A phenylalanine is the only aromatic residue at an otherwise aliphatic and polar, largely helical site on a DUF309 domain-containing protein from Tateyamaria. That protein, possibly represented here by a single domain, is the target, and the binder is a 113-residue nanobody. All structures and outcomes below are model predictions, and none comes from an experiment.

Target sequence: MTEVDMQKSHAWRAGMLYRQEGFFWECHEVLEPLWLVAPPGTLRSFLQANIQMANALLKLKMGRPNAAMRLCKIVDEHLDACAPRMVILGQSVQALRKEAIALAQILQESQ

Starting nanobody: DVQLQASGGGSVQAGGSLRLSCVASQNIFNFYQLGWYRQVPGSQRERVALILLDRIKYAGSVEGRFTISRDNAKNSIYLQMNNLKPEDSAVYYCRARGVDDYWGQGTQVTVSS

Predicted complex (target, then binder):
Amino acid sequence: MTEVDMQKSHAWRAGMLYRQEGFFWECHEVLEPLWLVAPPGTLRSFLQANIQMANALLKLKMGRPNAAMRLCKIVDEHLDACAPRMVILGQSVQALRKEAIALAQILQESQ
Amino acid sequence: DVQLQASGGGSVQAGGSLRLSCVASQNIFNFYQLGWYRQVPGSQRERVALILLDRIKYAGSVEGRFTISRDNAKNSIYLQMNNLKPEDSAVYYCRARGVDDYWGQGTQVTVSS
């Protein structure tokens, strides 16, 4: 499965819609099969980052802000492995990074 | 380029109720801390109520009287204000804080004795 095929897939599109609408467990579930078949490299690292961002938001929704904050840092690490790519699966790598950083900062200030 | 439009302010007697609304021009709410702040002239803007996903925090002075909520389908947050007191009189501002920081234009709440 090429990156272009994956970007057009129902699983990727559903995952992005689930995250937008606050269905974070469902987002994780539909992205995991894509991650499993992705070859090692920037595509796989980007899928891991998206899965862990969904996990961070899920932990926050469950009342676990410290776990959410740790997962945001893990997202940032996976996105480091996406360098030097700026866009993967039609999504900005830096936009996801900024979202994870902003969430971690808000959660840290709430401690 | 996200706009927040606050409404629902007005004048009410002490003990009364008001419901504030804030509508966003775009769906940004799942990654943003949303909230209501208030400001009396000559004072700093103070936090009233914050919501991030399902986590809610209130200022001690309003807890038990005010309820923040949101409706993602309508891109809206609300502040239900019950048992209003004269010290609640202020301009109320909604805020969406995340990657960017957006403020509504404010809505005046005036509580008379």
């Amino acid at each position: 499965m090429t990156e272009v095929d994956m970007q057009k897939s129902h699983a990727w599109r559903a995952g992005m819609l689930y995250r937008q609408e606050g269905f974070f467990w469902e987002c994780h579930e539909v992205l995991e099969p894509l991650w499993l078949v992705a070859p090692p490299g920037t595509l796989r690292s980007f899928l891991q980052a998206n899965i862990q961002m969904a996990n961070a938001l899920l932990k926050l929704k469950m009342g676990r802000p410290n776990a959410a904050m740790r997962l945001c840092k893990i997202v940032d690490e996976h996105l480091d492995a996406c360098a030097p790519r700026m866009v993967i699966l039609g999504q900005s790598v830096q936009a996801l990074r900024k979202e994870a950083i902003a969430l971690a900062q808000i959660l840290q200030e709430s401690q | 380029d996200v706009q927040l439009q606050a409404s629902g302010g007005g004048s009410v007697q002490a003990g009364g109720s008001l419901r504030l609304s804030c509508v966003a021009s775009q769906n940004i709410f799942n990654f943003y801390q949303l909230g209501w702040y208030r400001q009396v002239p000559g004072s700093q803007r103070e936090r009233v109520a914050l919501i991030l996903l399902d986590r809610i925090k209130y200022a001690g002075s309003v807890e038990g009287r005010f309820t923040i909520s949101r409706d993602n389908a309508k891109n809206s947050i609300y502040l239900q204000m019950n048992n209003l007191k004269p010290e609640d009189s202020a301009v109320y501002y909604c805020r969406a804080r995340g990657v960017d920081d957006y403020w509504g234009q404010g809505t005046q709440v005036t509580v008379s004795s």

Numbering runs sequentially along each chain, without an antibody scheme. Initially, the nanobody's CDR1 meets target Arg19, Gln20, Leu57 and Ile106; CDR2 meets Phe24, Leu60, Pro65 and Ser110; and CDR3 meets Lys98, Glu99, Ile106 and Glu109. Each variant changes the nanobody and is compared with the parent, the best design up to that point.

## Variant 1: L53P

L53P, in CDR2, is expected to hurt severely. The parent's Leu53 lies against target Phe24 and Leu60, whereas the variant cannot be placed reliably on the target. Proline has a shorter reach and restricts the backbone, so it may disturb both the hydrophobic contact and the loop.

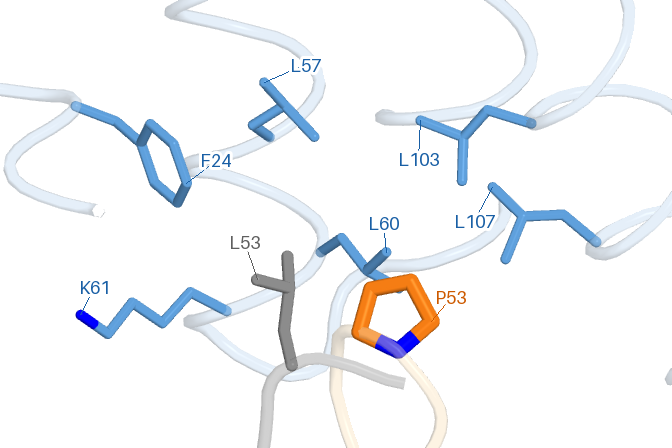
L53P is overlaid on the parent's pose near target Phe24, Leu57 and Leu60, with the old side chain gray, the new one orange and target residues blue. These views use one predicted model apiece and draw its polar contacts as dashes; the discussion ignores those that don't recur across predictions.

## Variant 2: F29T

For F29T, in CDR1, the predicted effect is positive. Neither side chain makes a lasting target contact, but the pose shifts. Nanobody Asn30 loses its hydrogen bond to the target Gln20 backbone and Phe31 leaves Arg19 and Leu57, while Tyr32 settles against target Leu57, Leu103 and Ile106. The benefit is probably indirect, with the smaller residue letting CDR1 present a different side chain to this hydrophobic patch. The variant becomes the parent.

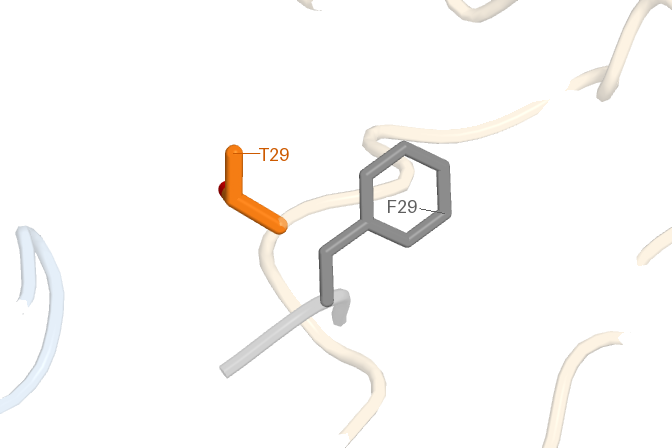
F29T is shown with no target residue close enough to be drawn.

## Variant 3: Y32F and L52M

Together, Y32F in CDR1 and L52M in CDR2 are expected to make little difference. Phe32 retains the tyrosine's contacts and adds target Met53 and Glu99, while Met52 adds target Ile106 to the leucine's Leu60 and Leu107. Nanobody Leu53 gains target Phe24 and Lys61, but nanobody Lys57 loses its hydrogen bond to the Ser110 backbone. The broader contact brings no net benefit, and the parent stays.

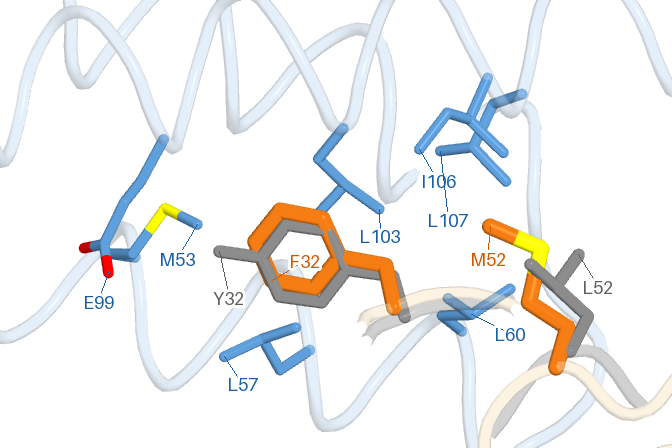
Y32F and L52M are shown with target Met53, Leu57, Leu60, Leu103, Ile106 and Leu107.

## Variant 4: Y32H and R97M

Pairing Y32H with R97M, in CDR3, has a negative predicted effect. His32 hydrogen-bonds to target Glu99 and keeps Leu57, but leaves Leu103 and Ile106. Met97 trades the arginine's Ile106 contact and Glu109 salt bridge for target Lys98, Glu99 and Ala102. As the pose shifts, nanobody Arg47 takes over Glu109, and Asp54 and Arg55 lose their hold on target Lys61. Either change could be responsible, and both are dropped.

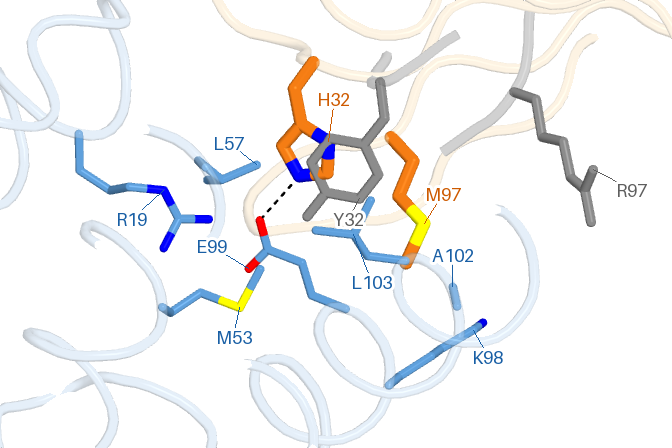
Y32H and R97M are shown with target Leu57, Lys98, Glu99, Ala102 and Leu103.

## Variant 5: D54E

D54E, in CDR2, is expected to hurt greatly. The parent's Asp54 rests against target Lys61 and forms a salt bridge with it, but no dependable pose emerges with glutamate. Since the charge is preserved, the extra methylene may misplace the carboxylate or alter the loop's preferred shape. Aspartate stays.

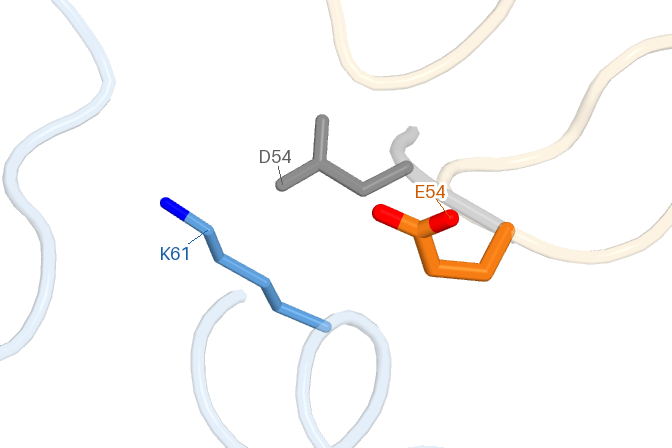
D54E is shown beside target Lys61.

## Variant 6: Y32F

On its own, Y32F is expected to help. The ring still meets target Leu57, Leu103 and Ile106, and now also Glu99. Removing the hydroxyl plausibly avoids burying a polar group on a mostly hydrophobic surface. The result also suggests that L52M offset this benefit in variant 3. The new parent carries F29T and Y32F.

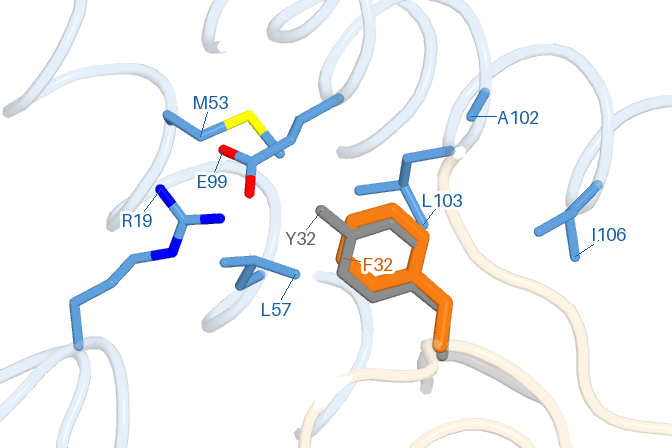
Y32F is shown with target Leu57, Glu99, Leu103 and Ile106.

## Variant 7: G98L

The predicted effect of G98L, in CDR3, is strongly negative. Gly98 only grazes target Ala102 and Ile106, and the leucine variant has no well-defined placement. There may be too little room for a large side chain where the loop passes the target helix. The change is discarded.

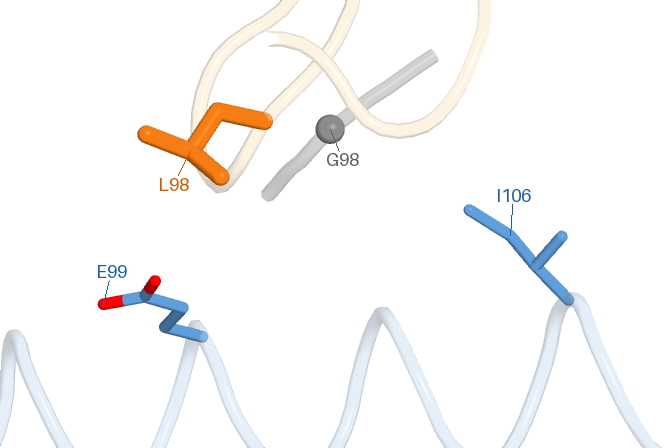
G98L is shown near target Glu99 and Ile106.

## Variant 8: G98W and V99M

Combining G98W and V99M in CDR3 is expected to hurt badly. In the parent, Gly98 skims target Ala102 and Ile106 while Val99 leans on Lys98 and Glu99; the variant yields no trustworthy pose. Crowding by tryptophan would agree with G98L, although the methionine's share is unknown. Neither change is kept.

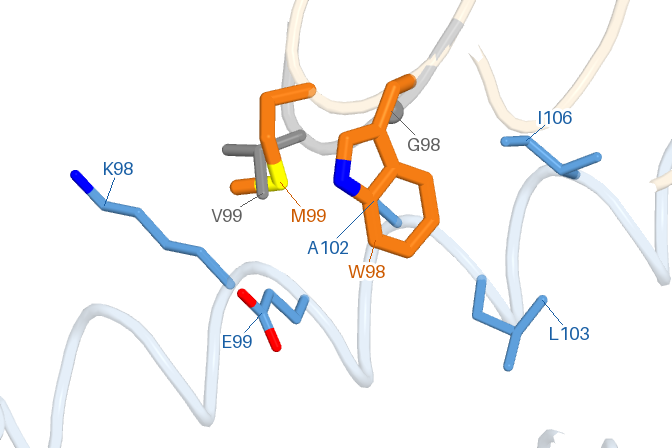
G98W and V99M are shown with target Lys98, Glu99, Ala102, Leu103 and Ile106.

## Variant 9: R55W

R55W, in CDR2, has a roughly neutral predicted effect. Arg55 lies along target Lys61 and Gly63 and hydrogen-bonds to the Lys61 backbone. Tryptophan instead rests on target Pro65, and nanobody Leu52 loses contact with Leu60. Ring contact with the proline may compensate for these losses, which suggests a fairly tolerant position. The parent is retained.

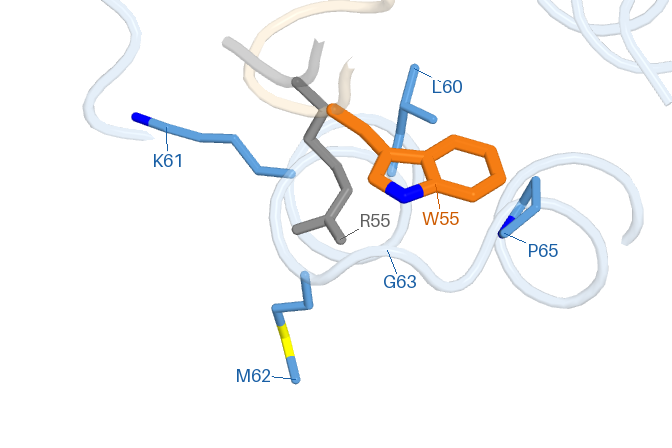
R55W is shown with target Leu60, Lys61, Gly63 and Pro65.

## Variant 10: V99Q

With V99Q, the predicted effect is negative and large. Nanobody Val99 sits against target Lys98 and Glu99, but the glutamine variant finds no reliable pose. Although those target residues are charged, their side chains have hydrocarbon stems, which a compact nonpolar residue may cover better than a longer, flexible one. Valine remains.

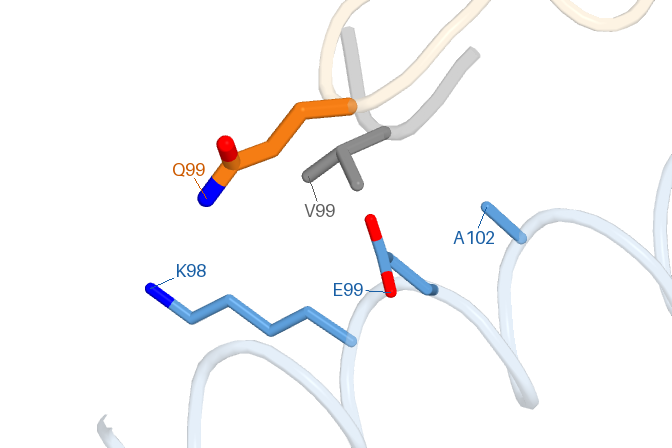
V99Q is overlaid on the parent's pose near target Lys98, Glu99 and Ala102.

## Variant 11: F32W

F32W is expected to hurt. Tryptophan keeps the phenylalanine's contacts with target Leu57, Glu99, Leu103 and Ile106 and extends to Met53 and Ala102, while nanobody Leu53 gains Lys61. The contacts alone do not explain the decline, though the larger indole may fit less comfortably. The parent keeps Phe32.

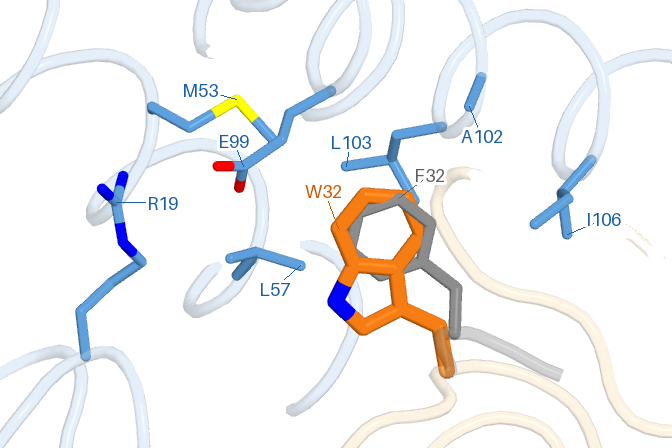
F32W is shown with target Met53, Leu57, Glu99, Ala102, Leu103 and Ile106.

## Variant 12: F32H and K57Q

When F32H is joined by K57Q, in CDR2, the predicted effect is negative. His32 hydrogen-bonds to target Glu99 and stays on Leu103 and Ile106, but loses Leu57. Nanobody Gln57 merely brushes target Ser110, whose backbone the lysine had hydrogen-bonded, and Gln33 also loses its hydrogen bond to that serine. A polar ring may suit the patch poorly, but here, as in variant 4, histidine is not tested alone. Both changes are set aside.

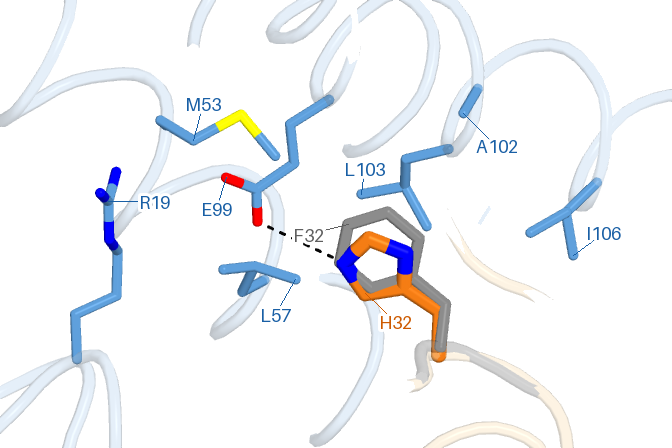
F32H is shown with target Leu57, Glu99, Leu103 and Ile106.

## Variant 13: L52S and L53Q

The CDR2 pair L52S and L53Q is expected to hurt severely. Both parent leucines contact target Leu60, and with polar replacements the nanobody's position becomes uncertain. Loss of hydrophobic cover over Leu60 is a likely cause, though the two contributions cannot be separated. The leucines stay.

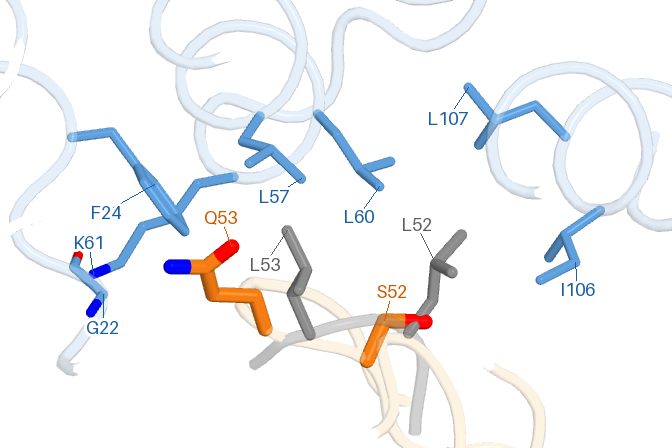
L52S and L53Q are overlaid on the parent's pose near target Phe24, Leu57, Leu60 and Leu107.

## Variant 14: L53E

L53E has a strongly negative predicted effect. Leu53 contacts target Leu60 in the parent, while the glutamate variant gives no credible pose. A carboxylate is probably costly to bury on this nonpolar surface, even with target Lys61 nearby. The parent is unchanged.

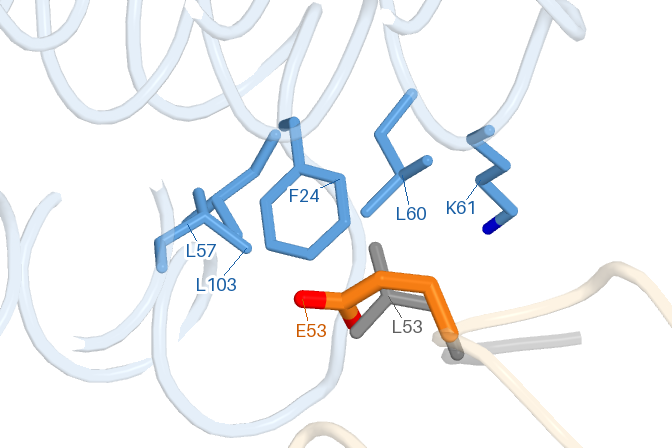
L53E is overlaid on the parent's pose near target Phe24, Leu57, Leu60 and Lys61.

## Variant 15: F32V

F32V is expected to neither help nor hurt appreciably. Phenylalanine's contacts with target Leu57, Glu99, Leu103 and Ile106 give way to light touches on Leu60, Leu103 and Ile106. Nanobody Leu53 gains Lys61, but Leu52 leaves Leu60 and Gln33 loses its hydrogen bond to Ser110. These contacts do not account for the neutral result. Position 32 may depend more on being nonpolar and not oversized than on being aromatic. Phe32 is retained.

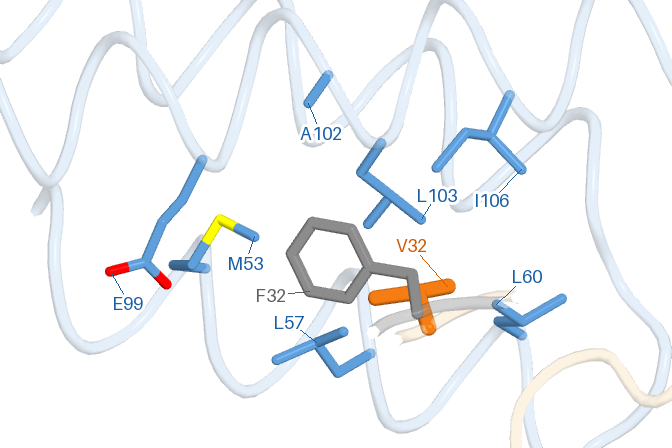
F32V is shown with target Leu57, Leu60, Leu103 and Ile106.

## Variant 16: L53W

For L53W, the predicted effect is sharply negative. The tryptophan lies against target Gly22 and Phe24 instead of the leucine's partner, Leu60. Nanobody Phe32 gains Ala102, but Arg55 loses its hydrogen bond to the Lys61 backbone. Hydrophobicity alone thus seems insufficient at position 53, where leucine's size and shape probably matter too. The change is not adopted.

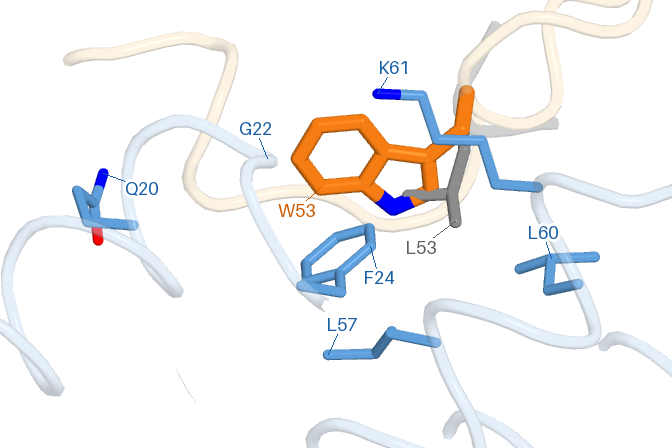
L53W is shown with target Gly22, Phe24, Leu57 and Leu60.

## Variant 17: L53P

On the parent carrying F29T and Y32F, L53P is again expected to hurt greatly. This time a pose is obtained, and proline keeps the contact with target Leu60. However, nanobody Leu52 leaves Leu60, Phe32 exchanges Leu57 for Ala102, and Gln33 loses its hydrogen bond to Ser110, whose backbone now bonds to Arg55. Proline may reshape CDR2 enough to unsettle the neighboring contacts. Leu53 stays.

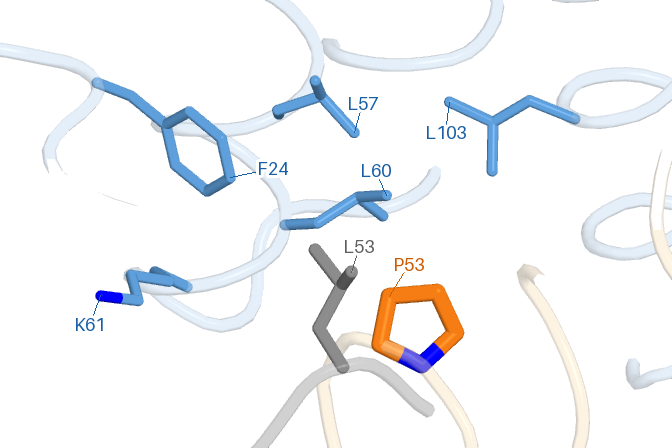
L53P is shown with target Phe24, Leu57, Leu60 and Lys61.

## Variant 18: R55N and G98S

R55N together with G98S is expected to help. Asn55 hydrogen-bonds to the backbone of target Leu60, replacing the arginine's contacts with Lys61 and Gly63. Ser98, like glycine, only skims target Ala102 and Ile106, and nanobody Gln33 loses its hydrogen bond to Ser110. Asparagine may offer a less flexible link to the target, and serine is apparently small enough to fit, but neither can be credited individually. Both are carried forward.

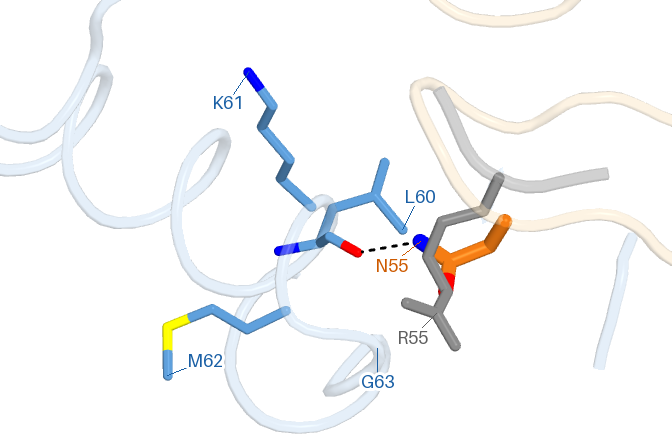
R55N is shown with target Leu60, Lys61, Met62 and Gly63.

## The best design

Variant 18 is the best design overall, carrying F29T, Y32F, R55N and G98S. It is predicted to be far better than the starting nanobody, and its interface is modelled with confidence.

Final nanobody: DVQLQASGGGSVQAGGSLRLSCVASQNITNFFQLGWYRQVPGSQRERVALILLDNIKYAGSVEGRFTISRDNAKNSIYLQMNNLKPEDSAVYYCRARSVDDYWGQGTQVTVSS

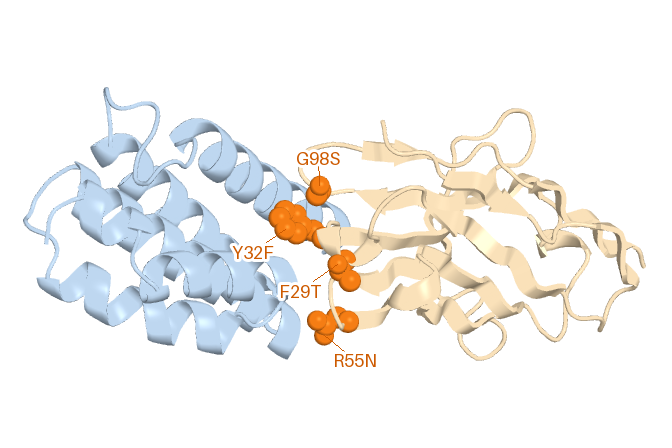
The whole final complex is shown with the target pale blue, the nanobody pale orange and side chains that differ from the start as orange spheres.

## What the predictions favor

The predictions favor nonpolar side chains of moderate size over target Leu57, Leu60, Leu103 and Ile106. At nanobody position 32, phenylalanine outperforms tyrosine and tryptophan, with valine about as good. Leu52 and Leu53 cover Leu60, and Gln33 rests against Ile106. Position 53 appears especially to need leucine, since proline, glutamate and tryptophan each carry a large predicted cost. Just outside the interface, threonine is preferred to phenylalanine at position 29, probably through its effect on CDR1.

Around this core, the favored design pairs nanobody Asp54 with target Lys61 and Arg97 with Glu109, while Asn55 and framework Arg47 hydrogen-bond to the backbones of Leu60 and Glu109, respectively. Position 55 appears to accept varied side chains. In CDR3, the predictions favor a small residue at position 98 and valine at 99, against target Lys98 and Glu99.

They argue against lengthening Asp54 to glutamate, adding bulk at position 98, placing glutamine at 99, and introducing polar groups into the hydrophobic core. For this target, the fit of a side chain appears to matter more than how many residues it touches.